A phenylalanine on a helix of protein-glutamate methylesterase, a bacterial enzyme, sits among the side chains of the nanobody followed here. Beside it lie prolines and other hydrophobic residues, and nearby loops add a histidine and an arginine. Every structure and binding outcome below is a computed prediction, and none comes from an experiment.

Target sequence: MGEVLEKIGAATLRRLPVLIVQHMPPIFTAVFAEHMGSRVGLPSGEGKADEPLQPGRIYVAPGGRHMGLVAGPGREPVIRLDDGPPVNFCRPAVDVLFKDAAAIFGSATVSVILTGMGSDGTHGARALVDAGGPVLAQDEATSTVWGMPGSVAKAGLAQAVLPLPEIGPALRSLITGQPA

Starting nanobody: DVQLVESGGGLVQAGGSLRLSCAASGFTFSSAYMYWGRQAPGKGREWVSGIDLRGGLAAYASSVKGRFTISRDNAKNTLYLQMNNLKPEDTALYYCVKDDGSDYYDADPNSPFYYWGQGTQVTVSS

Here is the predicted structure of the unmutated complex.
Amino acid sequence: MGEVLEKIGAATLRRLPVLIVQHMPPIFTAVFAEHMGSRVGLPSGEGKADEPLQPGRIYVAPGGRHMGLVAGPGREPVIRLDDGPPVNFCRPAVDVLFKDAAAIFGSATVSVILTGMGSDGTHGARALVDAGGPVLAQDEATSTVWGMPGSVAKAGLAQAVLPLPEIGPALRSLITGQPA
Amino acid sequence: DVQLVESGGGLVQAGGSLRLSCAASGFTFSSAYMYWGRQAPGKGREWVSGIDLRGGLAAYASSVKGRFTISRDNAKNTLYLQMNNLKPEDTALYYCVKDDGSDYYDADPNSPFYYWGQGTQVTVSS
Repeated sequence: MGEVLEKIGAATLRRLPVLIVQHMPPIFTAVFAEHMGSRVGLPSGEGKADEPLQPGRIYVAPGGRHMGLVAGPGREPVIRLDDGPPVNFCRPAVDVLFKDAAAIFGSATVSVILTGMGSDGTHGARALVDAGGPVLAQDEATSTVWGMPGSVAKAGLAQAVLPLPEIGPALRSLITGQPA
Repeated sequence: DVQLVESGGGLVQAGGSLRLSCAASGFTFSSAYMYWGRQAPGKGREWVSGIDLRGGLAAYASSVKGRFTISRDNAKNTLYLQMNNLKPEDTALYYCVKDDGSDYYDADPNSPFYYWGQGTQVTVSS
């Protein structure tokens, strides 16, 4: 995760909010957010209910809760936190975030599925692709577990399947409209 | 058969130190997040610390941060907790914990997705 964000670069990431679901034990999510922010040089934290999205800020789904998005009172996108049941045996789940992101941002999203077990993120990736948002997936050779990115790739939903070192530059190119 | 065997507990005066160990077997240790939990008398289970697969990321309950250090030795399948500047409030049964390898992570320490050892008693006298 951190390598990808570093290769995109803080200057590019300041153009948009960064939303992260990491399948990890709840004790870790606050320190993970802090670590990602320090590594990239951007403000970062666990998402808070009704918090408006700001460009150049990293939002990590808090452990034990689902993080999604909803239109706030002024129609601005805000964080939604949900204590509902696990999705794909996960809480937080990628599918919850990705489905809301597709509904709120449509083709303005840029998304990636990195190494992970299971198939969480495939339904959400379908929603993103249907809305015109590009989805990238990590390749098998660089994945510790090629479950989640493999599921997305095998469903034909990934615009590109890339080794980990190439994902950051590819995302930067998609965000800026410039060649990698 | 997953086995988590804690050791290193005992009676110690306030301000003292102990080092807990957990010998793990029956699973691929280097592929598991590992944790320490504790249960004080008359209280529920609580999380103390956690460590990722390679030891690059560690998290601590606020009550122990700066005093306790979690570490792992993947070559020896052993989890450690160095406890410094112990306080009477640290008196508890300390457990080595692993998740079941699913992507389901719950804040509730009583969730069935966590495997708890038998525990080692730490008693801190004032």

Numbering runs sequentially along each chain, without an antibody numbering scheme, and substitutions are always in the binder.

The phenylalanine is the target's F28. In the starting model, the binder's Y33 and Y35 in CDR1 lie against it and the target's P25. In CDR2, L57 covers the target's F28, V31 and F32, while A59 meets I27 and F28. CDR3 reaches the target's loops, with D103 at H23, Y104 at P86 and F89 through R91, Y105 along H23 through P25, and A107 at P26. This design is the current lead until a mutant outperforms it.

The first mutant combines Y to S at position 35, D to N at 103, Y to F at 104 and Y to N at 114. The predicted verdict is a greatly impaired binder. No reliable pose emerges, so the old contacts are the only guide. The mutant gives up a ring beside the target's F28, the charge near H23 and a hydroxyl that may have bonded to R91, while position 114 only grazed P26. No single loss can be blamed.

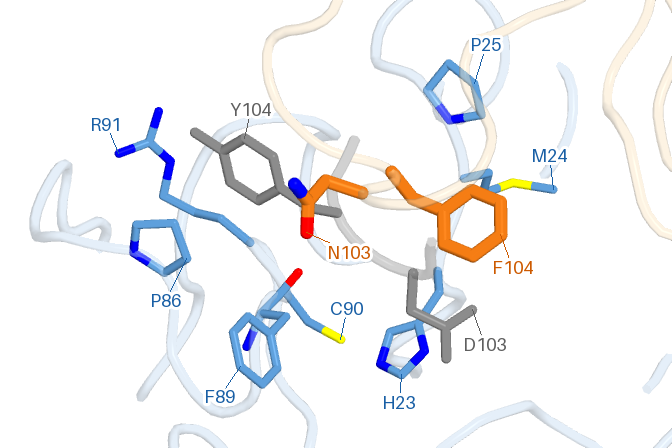
Y to F at position 104 and D to N at 103 near the target's H23, F89 and R91, with old side chains gray, new ones orange and target residues blue. Here and below, any dashes link polar atoms that lie close in one sampled model; some don't hold up in repeat predictions, and the text doesn't count them.

The next mutant carries Y to F at position 35, I to W at 51, D to S at 103 and Y to M at 104. With these applied, binding is expected to be reduced. The binder has no dependable placement. Its I51 in CDR2 only brushed the target's F28, and tryptophan may be too large there, but the other substitutions also disturb contacts.

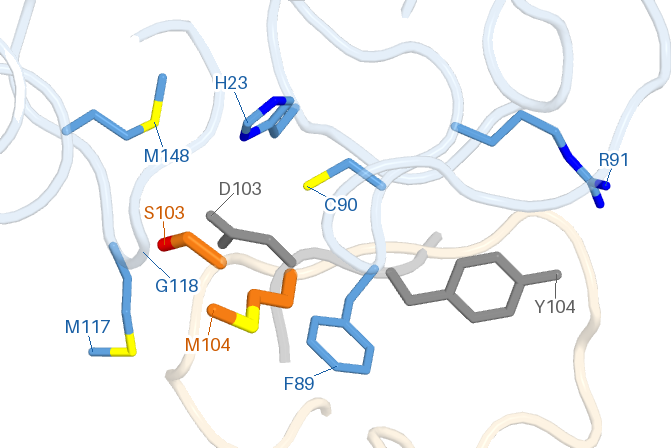
Y to M at position 104 and D to S at 103 beside the target's H23, F89, C90 and R91.

Another mutant has Y to W at position 35, I to A at 51, Y to F at 105 and D to T at 106. Its predicted binding trails that of the current lead. The pose is again uncertain. A larger ring might crowd the target's P25 and F28, and threonine removes a negative charge near R91, though neither effect is isolated.

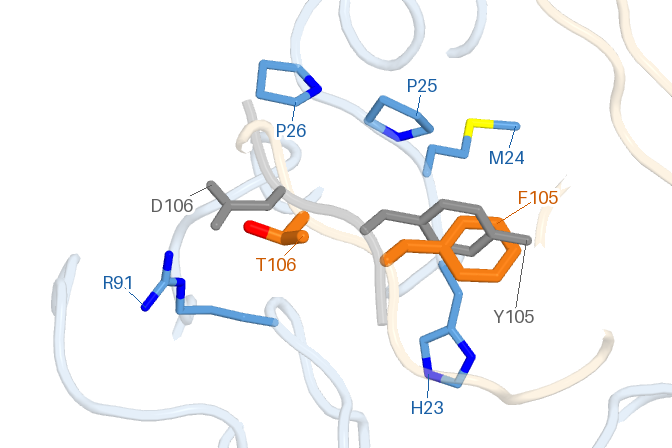
Y to F at position 105 and D to T at 106 near the target's H23 through P26 and R91.

Next come S to Y at position 31, D to G at 103, A to G at 107 and P to D at 109. The computed verdict is a roughly equivalent binder, so the current lead stays. The binder's new Y31 reaches the target's T144, while G103 loses the hydrogen bond to H23 and G107 loses contact with P26. Position 109 stays clear of the target. Elsewhere, the binder's W47, A59 and Y104 pick up the target's I27, V31 and N88, respectively, so gains may offset losses.

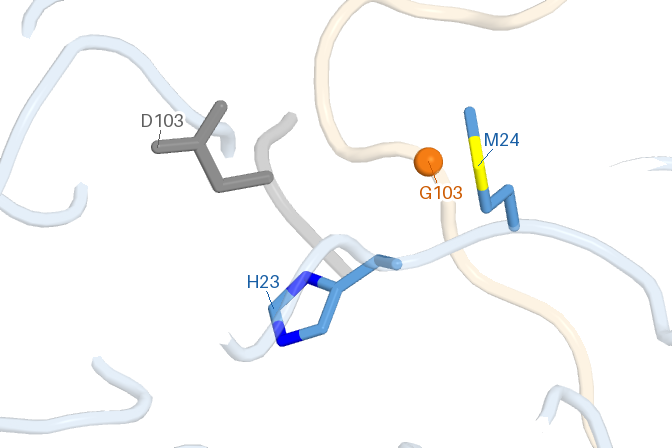
D to G at position 103 beside the target's H23 and M24, with the old binder laid onto the new pose.

With Y to D at position 33, I to V at 51, L to R at 57 and Y to R at 105, modelled binding is reduced. No convincing complex forms. Positions 33, 57 and 105 all covered largely nonpolar target surface, including P25, F28 and F32. Burying charges there means stripping away their water with little in return, a plausible cause of the decline.

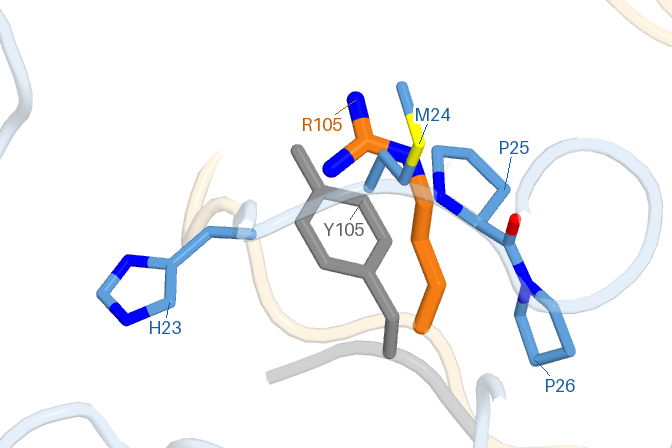
Y to R at position 105 near the target's H23 through P26, with the mutant laid onto the earlier design's pose.

The following mutant has only Y to I at position 35. Its predicted binding surpasses that of the current lead, and the substitution is carried forward. Tyrosine rested against the target's P25 and F28, whereas isoleucine just skims P25, and the binder's A107 also loses its hold on P26. These contacts do not explain the gain. A compact hydrophobic side chain may simply let its neighbors settle more comfortably.

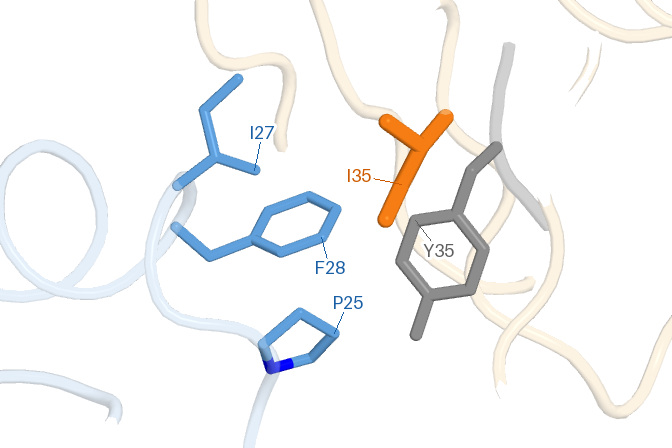
Y to I at position 35 beside the target's P25, I27 and F28.

On this background comes Y to P at position 104. The predicted verdict is an impaired binder. Tyrosine lay against the target's P86 and R91, hydrogen-bonded to R91 and formed a backbone-to-backbone hydrogen bond with F89. Proline only rests against F89, although the binder's D103 gains contact with the target's M117. Proline has no amide hydrogen and restricts the backbone, which may keep CDR3 from fitting this loop.

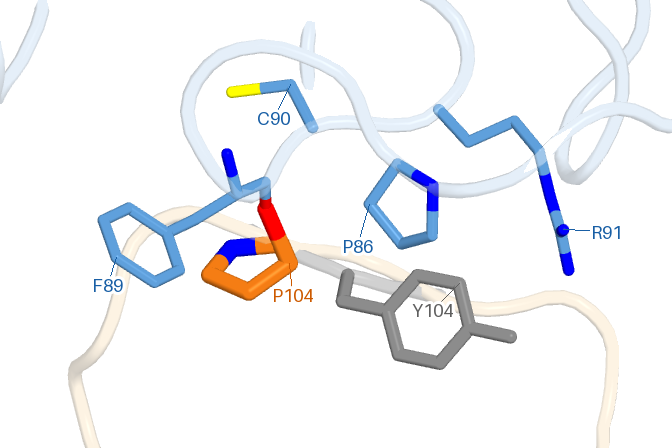
Y to P at position 104 beside the target's P86, F89, C90 and R91.

With Y to D at position 104 instead, binding is expected to be about maintained, and the current lead stands. Aspartate keeps the contact with the target's P86 and the backbone bond with F89, and forms a salt bridge with R91. Elsewhere, the binder's L57 loses contact with the target's F28. The ring appears dispensable, but the charge pair brings no net benefit.

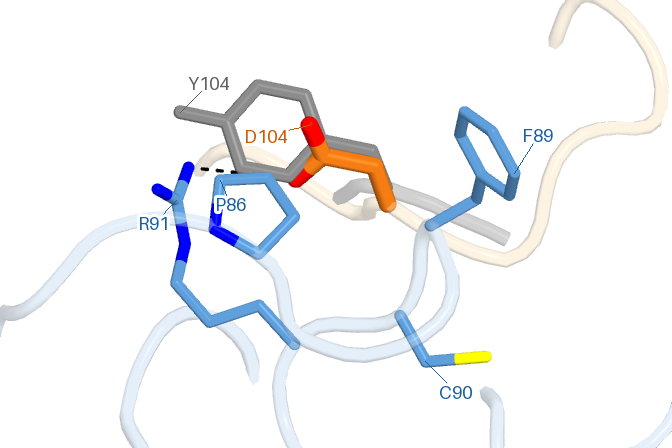
Y to D at position 104 beside the target's P86, F89, C90 and R91.

For Y to M at position 104, predicted binding resembles that of the current lead, and tyrosine stays. Methionine lies against the target's P86 and F89 with neither of tyrosine's hydrogen bonds. Losing those bonds therefore cannot fully explain the proline result. Backbone shape may matter more, or the contact with P86, which aspartate and methionine both keep.

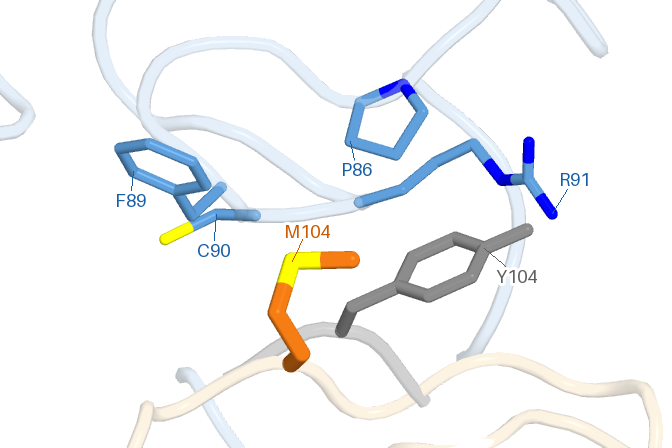
Y to M at position 104 beside the target's P86, F89, C90 and R91.

The next mutant is Y to V at position 33, and the computed verdict is an impaired binder. Tyrosine spanned the target's M24, P25 and F28, while valine reaches only P25 and F28. The pose shifts, so that the binder's D103 no longer rests against the target's H23 and its Y104 loses the hydrogen bonds to F89 and R91. The broad ring seems to set the binder's position, with effects reaching into CDR3.

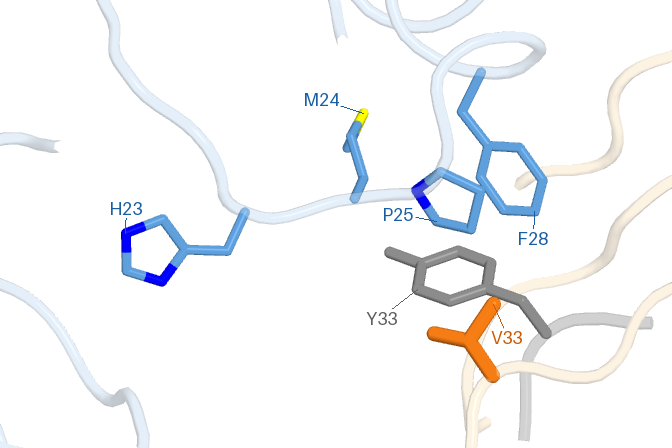
Y to V at position 33 beside the target's M24, P25 and F28.

With D to Y at position 103, modelled binding is about maintained, so the substitution is not kept. Aspartate hydrogen-bonded to the target's H23 and touched C90. Tyrosine leaves H23, lies against C90 and M117, and hydrogen-bonds to the M117 backbone. This looks like an even exchange.

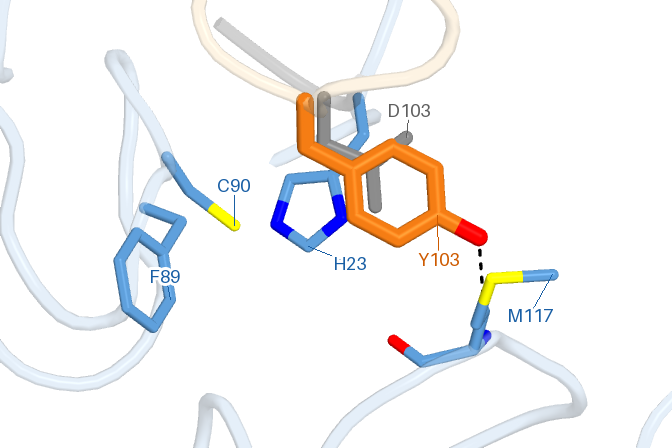
D to Y at position 103 among the target's H23, F89, C90 and M117.

For D to S at position 103, predicted binding surpasses that of the current lead, and serine is carried forward. It stays against the target's H23 but gives up the hydrogen bond and the C90 contact, and the binder's Y104 loses its bond to R91. The contacts alone do not account for the gain. Since tyrosine also removes the charge without helping, the advantage may lie in being both small and uncharged.

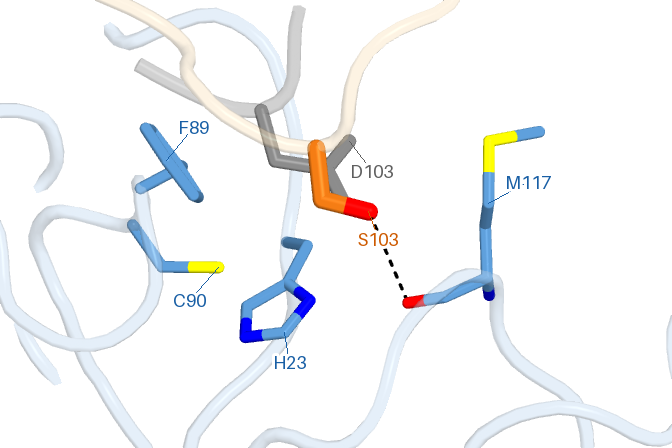
D to S at position 103 among the target's H23, F89, C90 and M117.

The next mutant joins L to I at position 57, S to I at 103, Y to L at 105 and A to Y at 107. The predicted verdict is a severely impaired binder. Its placement cannot be trusted. The binder's L57 fitted against the target's F28, V31, F32 and H35, and its Y105 lay along H23 through P25. Reshaping both while adding bulk at 103 and 107 may spoil the fit, even though all the new side chains are largely hydrophobic.

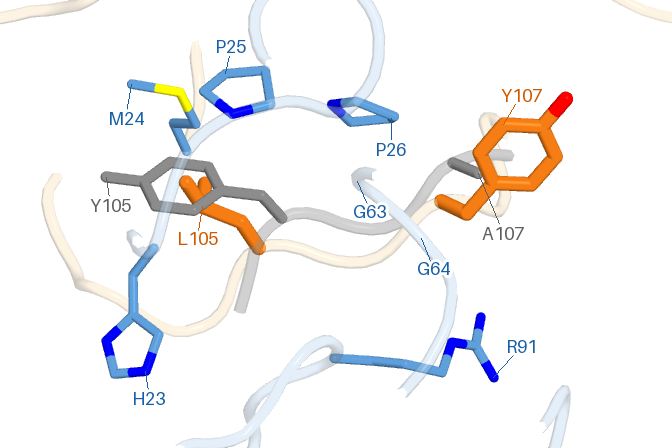
Y to L at position 105 and A to Y at 107 near the target's H23 through P26, G64 and R91.

With I to L at position 51, binding is expected to be about maintained, and the current lead is unchanged. Both side chains only brush the target's F28, as suits a position at the margin of the interface. The binder's Y104 regains its hydrogen bond to the target's R91 without a clear benefit.

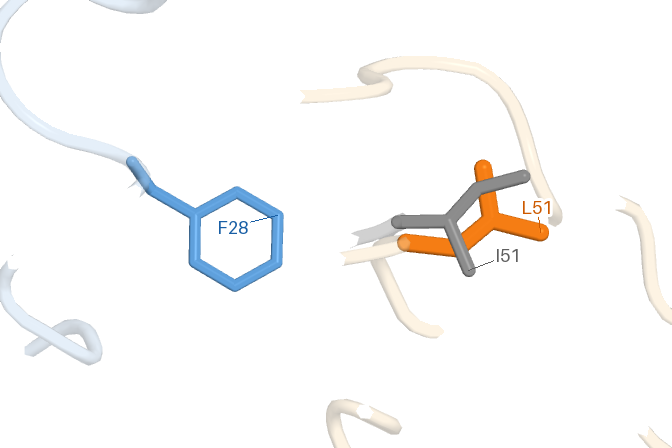
I to L at position 51 near the target's F28.

Another mutant brings G to M at position 56, L to I at 57, S to I at 103 and Y to E at 105. Its predicted binding trails far behind that of the current lead. No clear pose is found. Position 56 had no lasting contact, while glutamate replaces a ring that covered the target's nonpolar M24 and P25. The isoleucines at 57 and 103 have now appeared together in two poorly performing mutants, so they are suspects too.

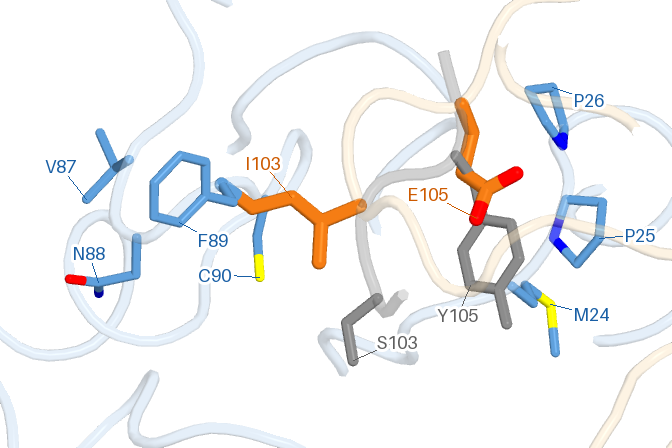
Y to E at position 105 and S to I at 103 near the target's M24 through P26 and V87 through C90.

Then come I to M at position 51, A to S at 59, Y to S at 104 and F to M at 113. The computed verdict is an improved binder, and all are carried forward. The binder's S59 gives up alanine's contact with the target's F28, but stays against I27 and hydrogen-bonds to its backbone. The binder's S104 drops tyrosine's contacts with C90 and R91, keeps P86 and the backbone bond with F89, and adds another hydrogen bond to the F89 backbone.

Nearby, the binder's S103 gains contact with the target's C90 and a backbone-to-backbone bond with R91, and its I35 moves from P25 to I27. The binder's M51 still only grazes F28, and M113 stays clear of the target. Small hydroxyl side chains may let the two backbones approach closely, but the credit belongs to the set.

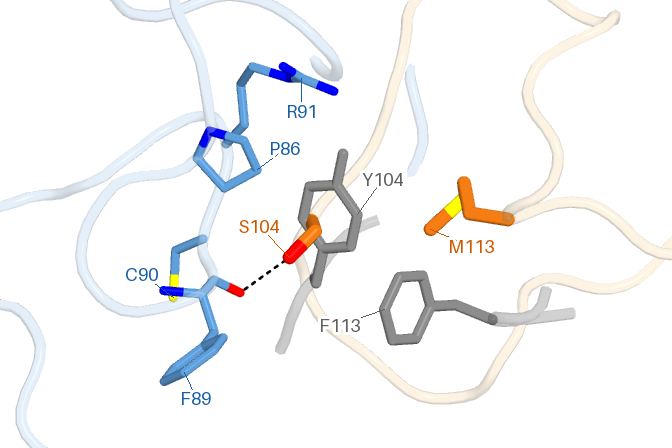
Y to S at position 104 and F to M at 113, shown with the target's P86, F89, C90 and R91.

With Y to V at position 33, M to F at 51, S to Y at 103 and A to I at 107, predicted binding is greatly reduced. The model finds no settled arrangement. Valine at 33 was already harmful alone. Tyrosine at 103 was tolerated earlier, but now replaces a serine fitted against the target's H23, C90 and R91. Added bulk at the lightly contacting positions 51 and 107 may also contribute.

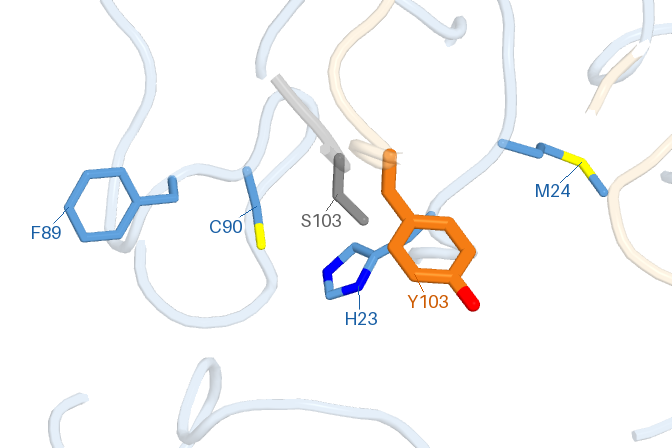
S to Y at position 103 near the target's H23, M24, F89 and C90, with the mutant laid onto the earlier design's pose.

The best design overall carries Y to I at position 35, I to M at 51, A to S at 59, D to S at 103, Y to S at 104 and F to M at 113. It is predicted to bind far better than the starting nanobody, and confidence in its modelled interface is moderate.

Final nanobody: DVQLVESGGGLVQAGGSLRLSCAASGFTFSSAYMIWGRQAPGKGREWVSGMDLRGGLASYASSVKGRFTISRDNAKNTLYLQMNNLKPEDTALYYCVKDDGSSSYDADPNSPMYYWGQGTQVTVSS

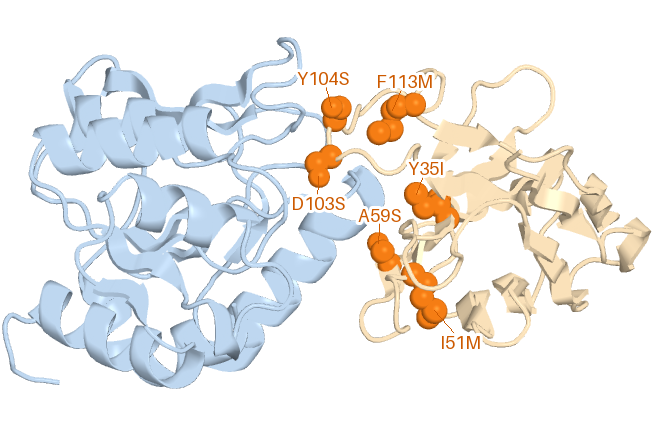
The whole final complex, with the target pale blue, the binder pale orange and the side chains that differ from the start as orange spheres.

Around the target's F28, the predictions favor well-fitted hydrophobic cover. The binder's Y33 supplies a broad ring over M24, P25 and F28, its L57 spans F28, V31, F32 and H35, and its Y105 covers M24 and P25. Isoleucine is preferred to tyrosine at position 35, where it joins the framework residue W47 against the target's I27.

Where the target offers backbone groups, the predictions favor small polar residues. The binder's S59 bonds to the target's I27, S104 to F89 and S103 to R91, though only the serine at 103 shows a benefit on its own. The target's R91 also forms a hydrogen bond with the backbone of the binder's Y105 and a salt bridge with its D106.

The clearest things to avoid are valine in place of the ring at 33 and proline at 104. Charges on the hydrophobic patch, and replacements of L57 or Y105, also fare poorly in the predictions, though only ever in combination with other substitutions.